# A minibinder against adenylate kinase, edit by edit

The target was adenylate kinase from Streptococcus thermophilus.

Target sequence: MNLLIMGLPGAGKGTQAAKIVEEFGVAHISTGDMFRAAMANQTEMGRLAKSFIDKGELVPDEVTNGIVKERLAESDIAEKGFLLDGYPRTIEQAHALDETLKALDIKLDGVINIEVNPESLVERLSGRFICRSCGSTYHKVFNPTKVEGTCDVCGGHEFFQREDDKPETVKRRLDVNIAQGEPIIAHYRELGLVSDIQGNQDIDDVFADVKKAIAAIK

Starting binder sequence: LREKLEKKSHEQLVAFLQQLVYIFYGEEDDEAFEKQLAKVGFPEVGYYGVEKLSREQLIFVIVNYIADIERMMQ

Predicted starting complex, target first:
């Protein structure tokens, strides 16, 4: 079973990815895992990526796409299948992925798209606050302190909100991610591969819908 | 590495750091990058907030971030 997983920040993509990997035994492939492995093993593309990083230069897409190809060519993929997480992030990378899969004689079976409306995500993301003393993370609705104004872990009384969690920044984060993701999702919709999953549910209910979508593939 | 970074513009440093985050942590693991920022003294900053750091602060963050990644790969 060969899958992509997609979703906006805060939609629960990471939680659902972990559940898919556990349930179906597919290889979880994130960009971080691929780069770390390629660099640690000093593969051709891993050494090339390291050379750009050591110079303070951007890693070209050709190197990123090469690392994906190296990973997808490994024998565990043929045995277990995969779940790609965090790649592709551009339409150009999506086209490169299509070429890689064709060259490796691998079929993409589906794209799991976790949907939550952006307005709900703004409230969810902007409610986070952090203890200044120990760094413990809370949410004013979903994970508040036991005693108002007092950290559960260290007893500190000072908290802050990160720049990224301010409402205007959260809106910008979502707008950027929507603009990046729309061409990619449209591409796979045109191929008939997308399953849209309502992400505004309890975690287990979202996963029940994910399992149903995966069972309907083929 | 630091010597090469000192020749970069603010925009180049932001782009480089943001790509490192994409490469090694991704948006799905924002908490790990946020913890790393806290370790080096910038707990109020995040992926988008790095744009507000000075060039000197960006270089410091990048150098420590790469060093931490290299330790994790050992």
């Amino acid at each position: 079973m060969n899958l992509l997983i997609m979703g906006l920040p805060g939609a629960g993509k990471g939680t659902q990815a972990a559940k898919i990997v556990e349930e179906f035994g597919v290889a979880h492939i994130s960009t971080g895992d691929m780069f770390r492995a390629a660099m640690a093993n000093q593969t051709e593309m891993g050494r090339l990526a390291k050379s750009f990083i050591d110079k303070g230069e951007l890693v070209p897409d050709e190197v990123t796409n090469g690392i994906v190809k190296e990973r997808l060519a490994e024998s565990d993929i043929a045995e277990k299948g995969f779940l790609l997480d965090g790649y592709p992030r551009t339409i150009e990378q999506a086209h490169a992925l299509d070429e890689t899969l064709k060259a490796l004689d691998i079929k993409l079976d589906g794209v799991i798209n976790i949907e939550v409306n952006p307005e709900s995500l703004v409230e969810r993301l902007s409610g986070r606050f952090i203890c200044r003393s120990c760094g413990s993370t809370y949410h004013k609705v979903f994970n508040p302190t036991k005693v108002e104004g007092t950290c559960d872990v260290c007893g500190g009384h000072e908290f802050f909100q990160r720049e990224d969690d301010k409402p205007e920044t959260v809106k910008r984060r979502l707008d950027v991610n929507i603009a990046q993701g729309e061409p990619i999702i449209a591409h796979y919709r045109e191929l008939g591969l997308v399953s849209d999953i309502q992400g505004n549910q309890d975690i287990d209910d979202v996963f029940a819908d994910v399992k149903k979508a995966i069972a309907a593939i083929k | 590495l630091r010597e090469k970074l000192e020749k970069k513009s603010h925009e180049q440093l932001v782009a480089f750091l943001q790509q490192l985050v994409y490469i090694f942590y991704g948006e799905e693991d924002d908490e790990a990058f946020e913890k790393q920022l806290a370790k080096v003294g910038f707990p109020e900053v995040g992926y988008y907030g790095v744009e507000k750091l000075s060039r000197e602060q960006l270089i410091f963050v990048i150098v420590n971030y790469i060093a931490d990644i290299e330790r994790m790969m050992q």

All structures and outcomes here were predicted by computation, and none was tested experimentally.

## Helix 1 and the stretch from helix 2 to helix 3

The first candidate, p.Lys4Asp in binder helix 1, had a neutral predicted influence on binding, so the starting design remained the current lead. Both side chains rested against target Lys55. Reversing the charge might have attracted that lysine, but no salt bridge formed between them.

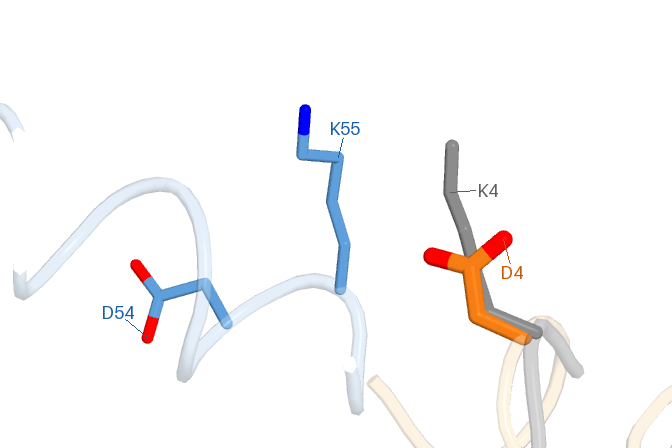
The p.Lys4Asp edit beside target Asp54 and Lys55, with the old side chain gray, the new one orange and target residues blue. Each close-up shows one of several predicted models, with close polar atoms joined by dashes; the description keeps to bonds found in a majority of the models.

For p.Phe24Ser, in the loop after helix 2, predicted affinity held steady, and the edit was set aside. The phenylalanine had lain against target Phe35, Arg36, Met39 and Ile53, whereas serine kept only the backbone hydrogen bond to Arg36. The ring apparently contributed less than its largely hydrophobic surroundings suggested, or new contacts compensated, such as a salt bridge from binder Lys8 to target Glu57.

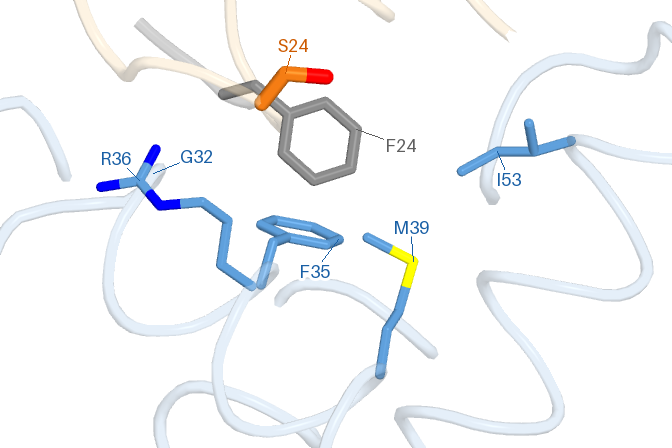
The p.Phe24Ser edit with target Phe35, Arg36, Met39 and Ile53.

The helix 3 candidate p.Glu28Ser was classified as affinity-neutral in the predictions and was not kept. Glutamate had no consistent partner, and serine only grazed target Arg162 and Arg173, as might be expected of a peripheral position.

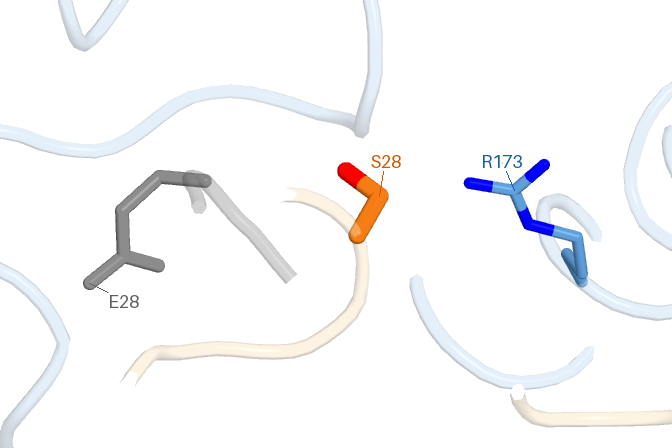
The p.Glu28Ser edit near target Arg173, with the old binder overlaid on the new pose.

The pair p.Tyr22Glu + p.Val45Ala, in helix 2 and the loop before helix 4, was evaluated next, and the computed call was favorable. It became the current lead. Binder Tyr22 had leaned on target Arg89 and hydrogen-bonded through its backbone to target Thr31, while glutamate only brushed both. At position 45, a glancing contact with target Arg162 gave way to equally light ones with Glu163 and Asp164. An acid may suit the neighborhood of Arg89, and alanine may ease the loop's fit, but the contacts did not explain the gain, and neither edit was tried alone.

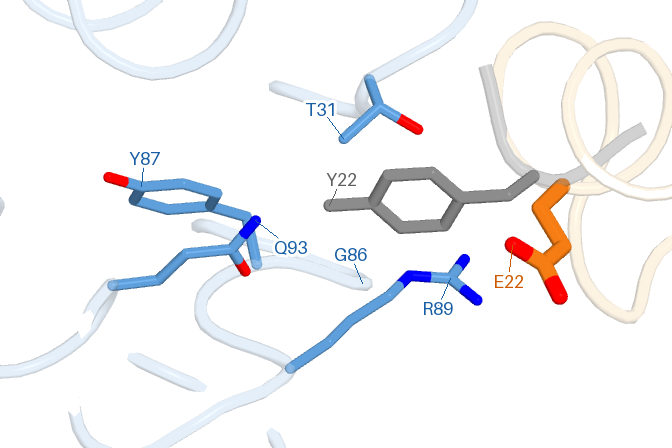
The p.Tyr22Glu edit with target Thr31, Tyr87, Arg89 and Gln93.

## Helix 4 and the binder's contact loops

Modeling suggested that, upon p.Tyr47Val in helix 4, the binder retained its affinity, and the current lead stood. Both residues hydrogen-bonded to target Asp164 through their backbone, which probably explains why the ring was dispensable.

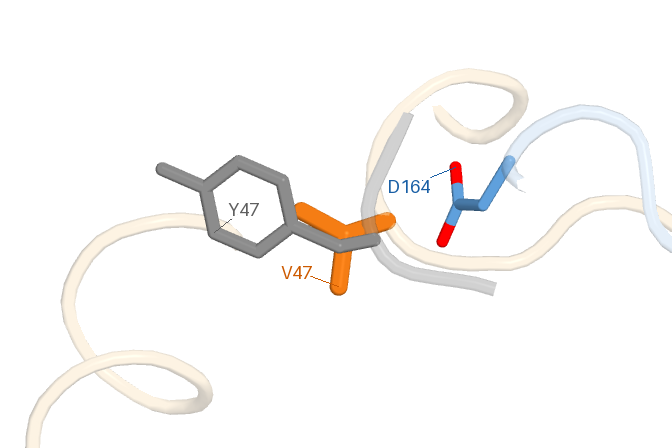
The p.Tyr47Val edit beside target Asp164.

With p.Phe42Tyr, in the loop before helix 4, the binder was expected to grip about as tightly as the current lead. Tyrosine adds a hydroxyl to the ring, and packing against target Glu163 became a hydrogen bond. Such bonds compete with water, which may have limited the benefit. Phenylalanine stayed.

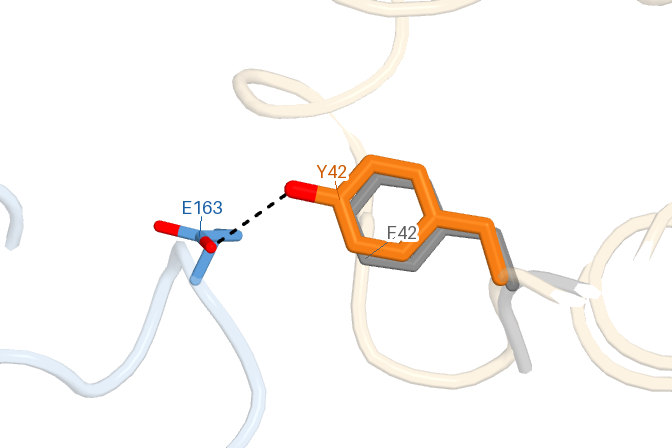
The p.Phe42Tyr edit beside target Glu163.

Back in the loop after helix 2, p.Phe24Tyr had a neutral influence on modeled binding and was not adopted. Tyrosine kept the backbone bond to target Arg36 and lay against Met39, but no longer against Phe35, Arg36 or Ile53. Together with the serine candidate, this suggested a tolerant position.

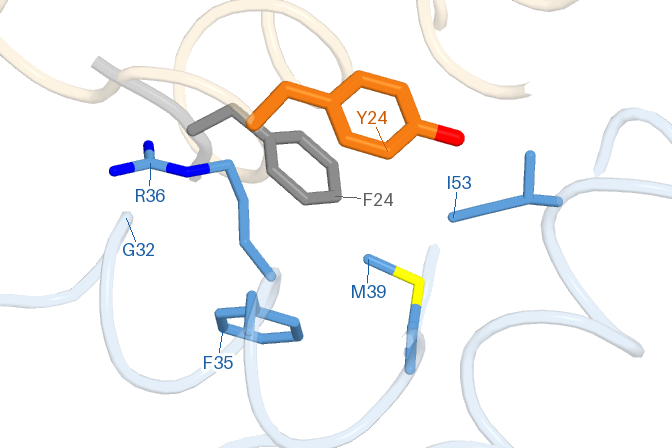
The p.Phe24Tyr edit among target Phe35, Arg36, Met39 and Ile53.

For p.Gly46Asp, just before helix 4, predicted affinity declined, and glycine was retained. It had only skimmed target Arg162 and Asp164. Aspartate pressed against Asp164, bringing negative charges together, and binder Tyr47 lost its backbone bond to that same residue. Repulsion and crowding were plausible causes, as was losing glycine's backbone flexibility.

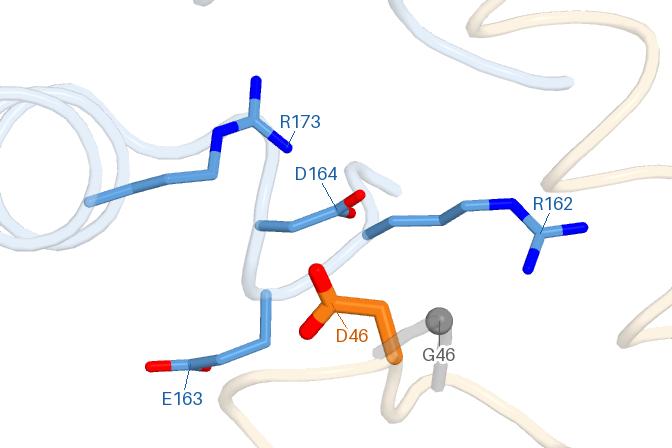
The p.Gly46Asp edit with target Arg162, Glu163, Asp164 and Arg173.

The helix 4 candidate p.Tyr48Glu was predicted to be affinity-neutral and was left behind. Glutamate preserved the backbone bond to target Asp164 and the packing against Asp164 and Thr169, but lost tyrosine's contact with Arg173. Here an acid near Asp164 was tolerated, perhaps because the backbone bond survived or because new salt bridges, including binder Glu27 to target Arg89, offset the repulsion.

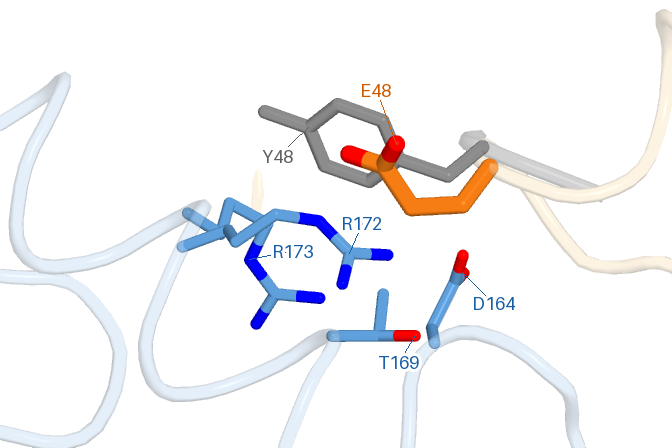
The p.Tyr48Glu edit with target Asp164, Thr169, Arg172 and Arg173.

## The helix 1 edge and the loop before helix 4

When p.Lys4His in helix 1 was evaluated, the computed call was slightly favorable, and the edit joined the current lead. Histidine rested against target Lys55 as lysine had. Elsewhere, binder Met73 gained contact with target Ala40, and binder Lys8 lost contact with target Gly56. Removing a positive charge beside Lys55 seemed an insufficient explanation, since aspartate had done so without benefit. The cause remained unclear.

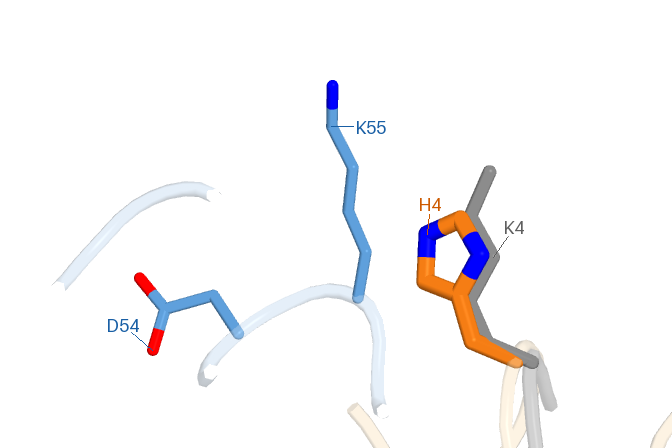
The p.Lys4His edit beside target Asp54 and Lys55.

Modeling suggested that the binder lost affinity upon p.Glu44Arg, in the loop before helix 4, so the edit was dropped. Glutamate had formed a salt bridge with target Arg132. Arginine kept the contact with target Phe160 and the bond to Glu163's backbone, and added packing against Ile130 and Arg162, but forfeited the bridge. Among these target arginines, complementary charge appeared to matter more than extra packing.

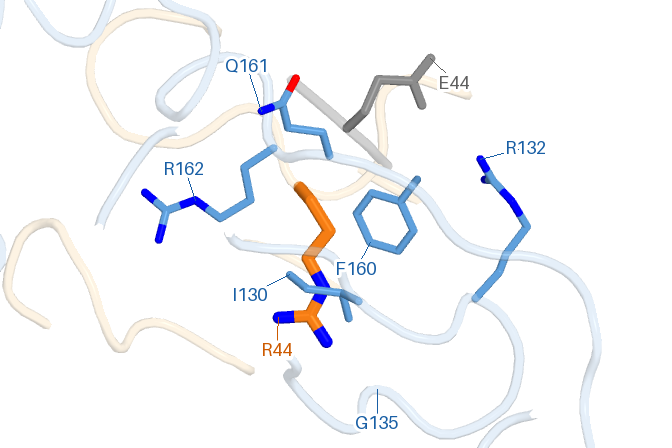
The p.Glu44Arg edit with target Ile130, Arg132, Phe160 and Arg162.

## Around target Thr31, Gly32 and Glu163

Once p.Ile23Met + p.Lys52Asn was made, in helices 2 and 4, the binder was expected to grip more loosely than the current lead. Neither edit was kept. Methionine reproduced isoleucine's backbone bonds to target Thr31 and Gly32 and its hydrophobic contacts with Phe35 and Val59. The shorter, uncharged asparagine lost lysine's salt bridge to target Glu163 and found no lasting partner. That loss offered a visible explanation, but a poorer fit of methionine could not be excluded.

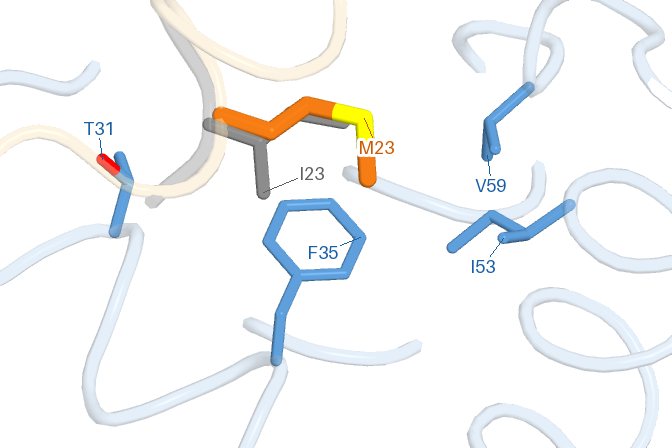
The p.Ile23Met edit with target Thr31, Phe35, Ile53 and Val59.

In the loop after helix 2, p.Tyr25Asp slightly favored predicted binding and was carried into the current lead. Tyrosine had scarcely reached target Arg36, whereas aspartate hydrogen-bonded to target Thr31 and the backbone of Gly32. Binder Asp29 also gained a salt bridge to Arg36. A carboxylate accepts hydrogen bonds well, although new bonds alone do not establish a cause.

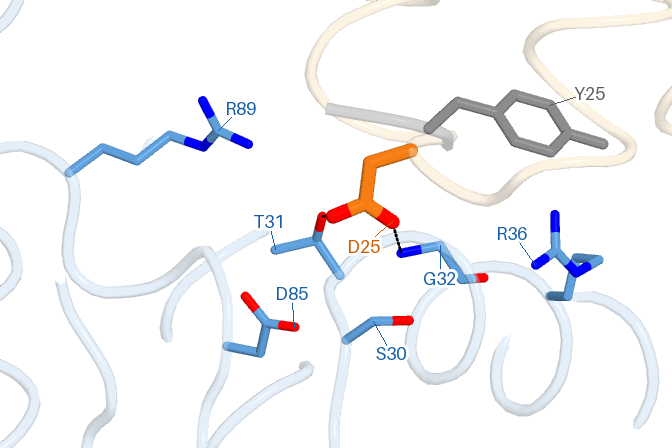
The p.Tyr25Asp edit with target Thr31, Gly32, Arg36 and Arg89.

For p.Asp25Gln at the same position, computed affinity held steady, and aspartate stayed. Glutamine made no persistent target contact, and the bridge from binder Asp29 to target Arg36 disappeared too. Aspartate's bonds therefore seemed dispensable. Its small advantage over tyrosine may instead have come from replacing a bulky ring with a smaller polar side chain.

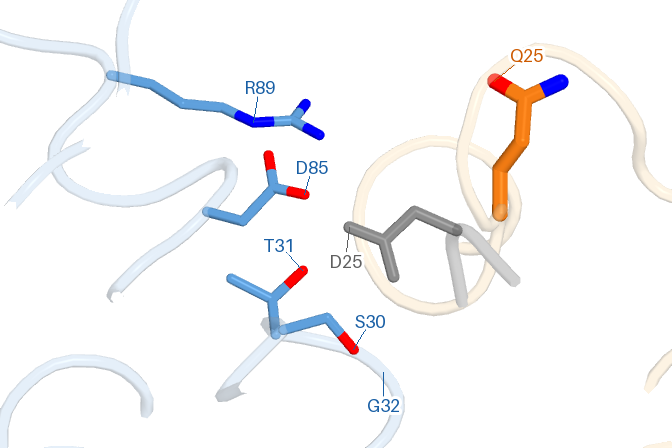
The p.Asp25Gln edit with target Thr31, Gly32, Asp85 and Arg89.

## The whole interface

The best design carried p.Lys4His + p.Tyr22Glu + p.Tyr25Asp + p.Val45Ala. It ranked far above the start in the predictions, and its interface was modeled with confidence.

Final binder sequence: LREHLEKKSHEQLVAFLQQLVEIFDGEEDDEAFEKQLAKVGFPEAGYYGVEKLSREQLIFVIVNYIADIERMMQ

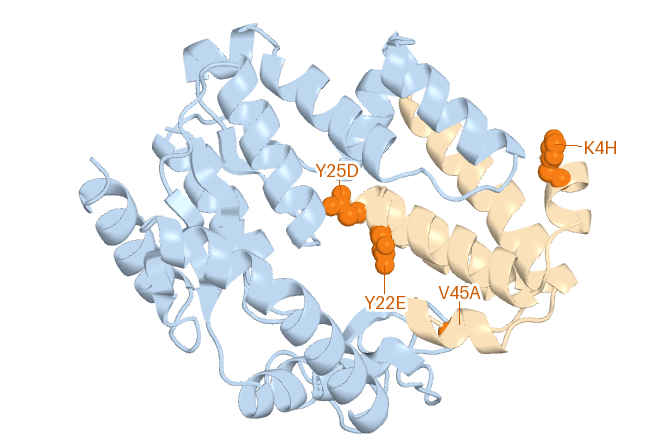
The final complex, with the target pale blue, the binder pale orange and side chains that differ from the start as orange spheres.

The predictions favored a binder spanning two target surfaces. On one, hydrophobic binder residues Phe16, Leu20, Ile23, Ile66 and Met73 covered a patch including target Phe35, Met39, Ile53 and Val59, although most were never varied. On the other, binder acids Glu34, Glu44 and Glu51 paired with target Arg162, Arg132 and Arg172 respectively, binder Lys52 paired with target Glu163, and the backbone at binder positions 47 and 48 held target Asp164.

The clearest predicted preferences in the binder were for glutamate over arginine at 44 and glycine over aspartate at 46. Glu22 with Ala45, and Ile23 with Lys52, were supported only as pairs. Histidine at 4 and a smaller polar residue at 25 were slightly favored, while positions 24, 28, 42, 47 and 48 tolerated the replacements tried. The changes to avoid, according to the predictions, were reversing the charge that faced target Arg132, crowding target Asp164 with an acid at binder position 46, and combining methionine at 23 with asparagine at 52.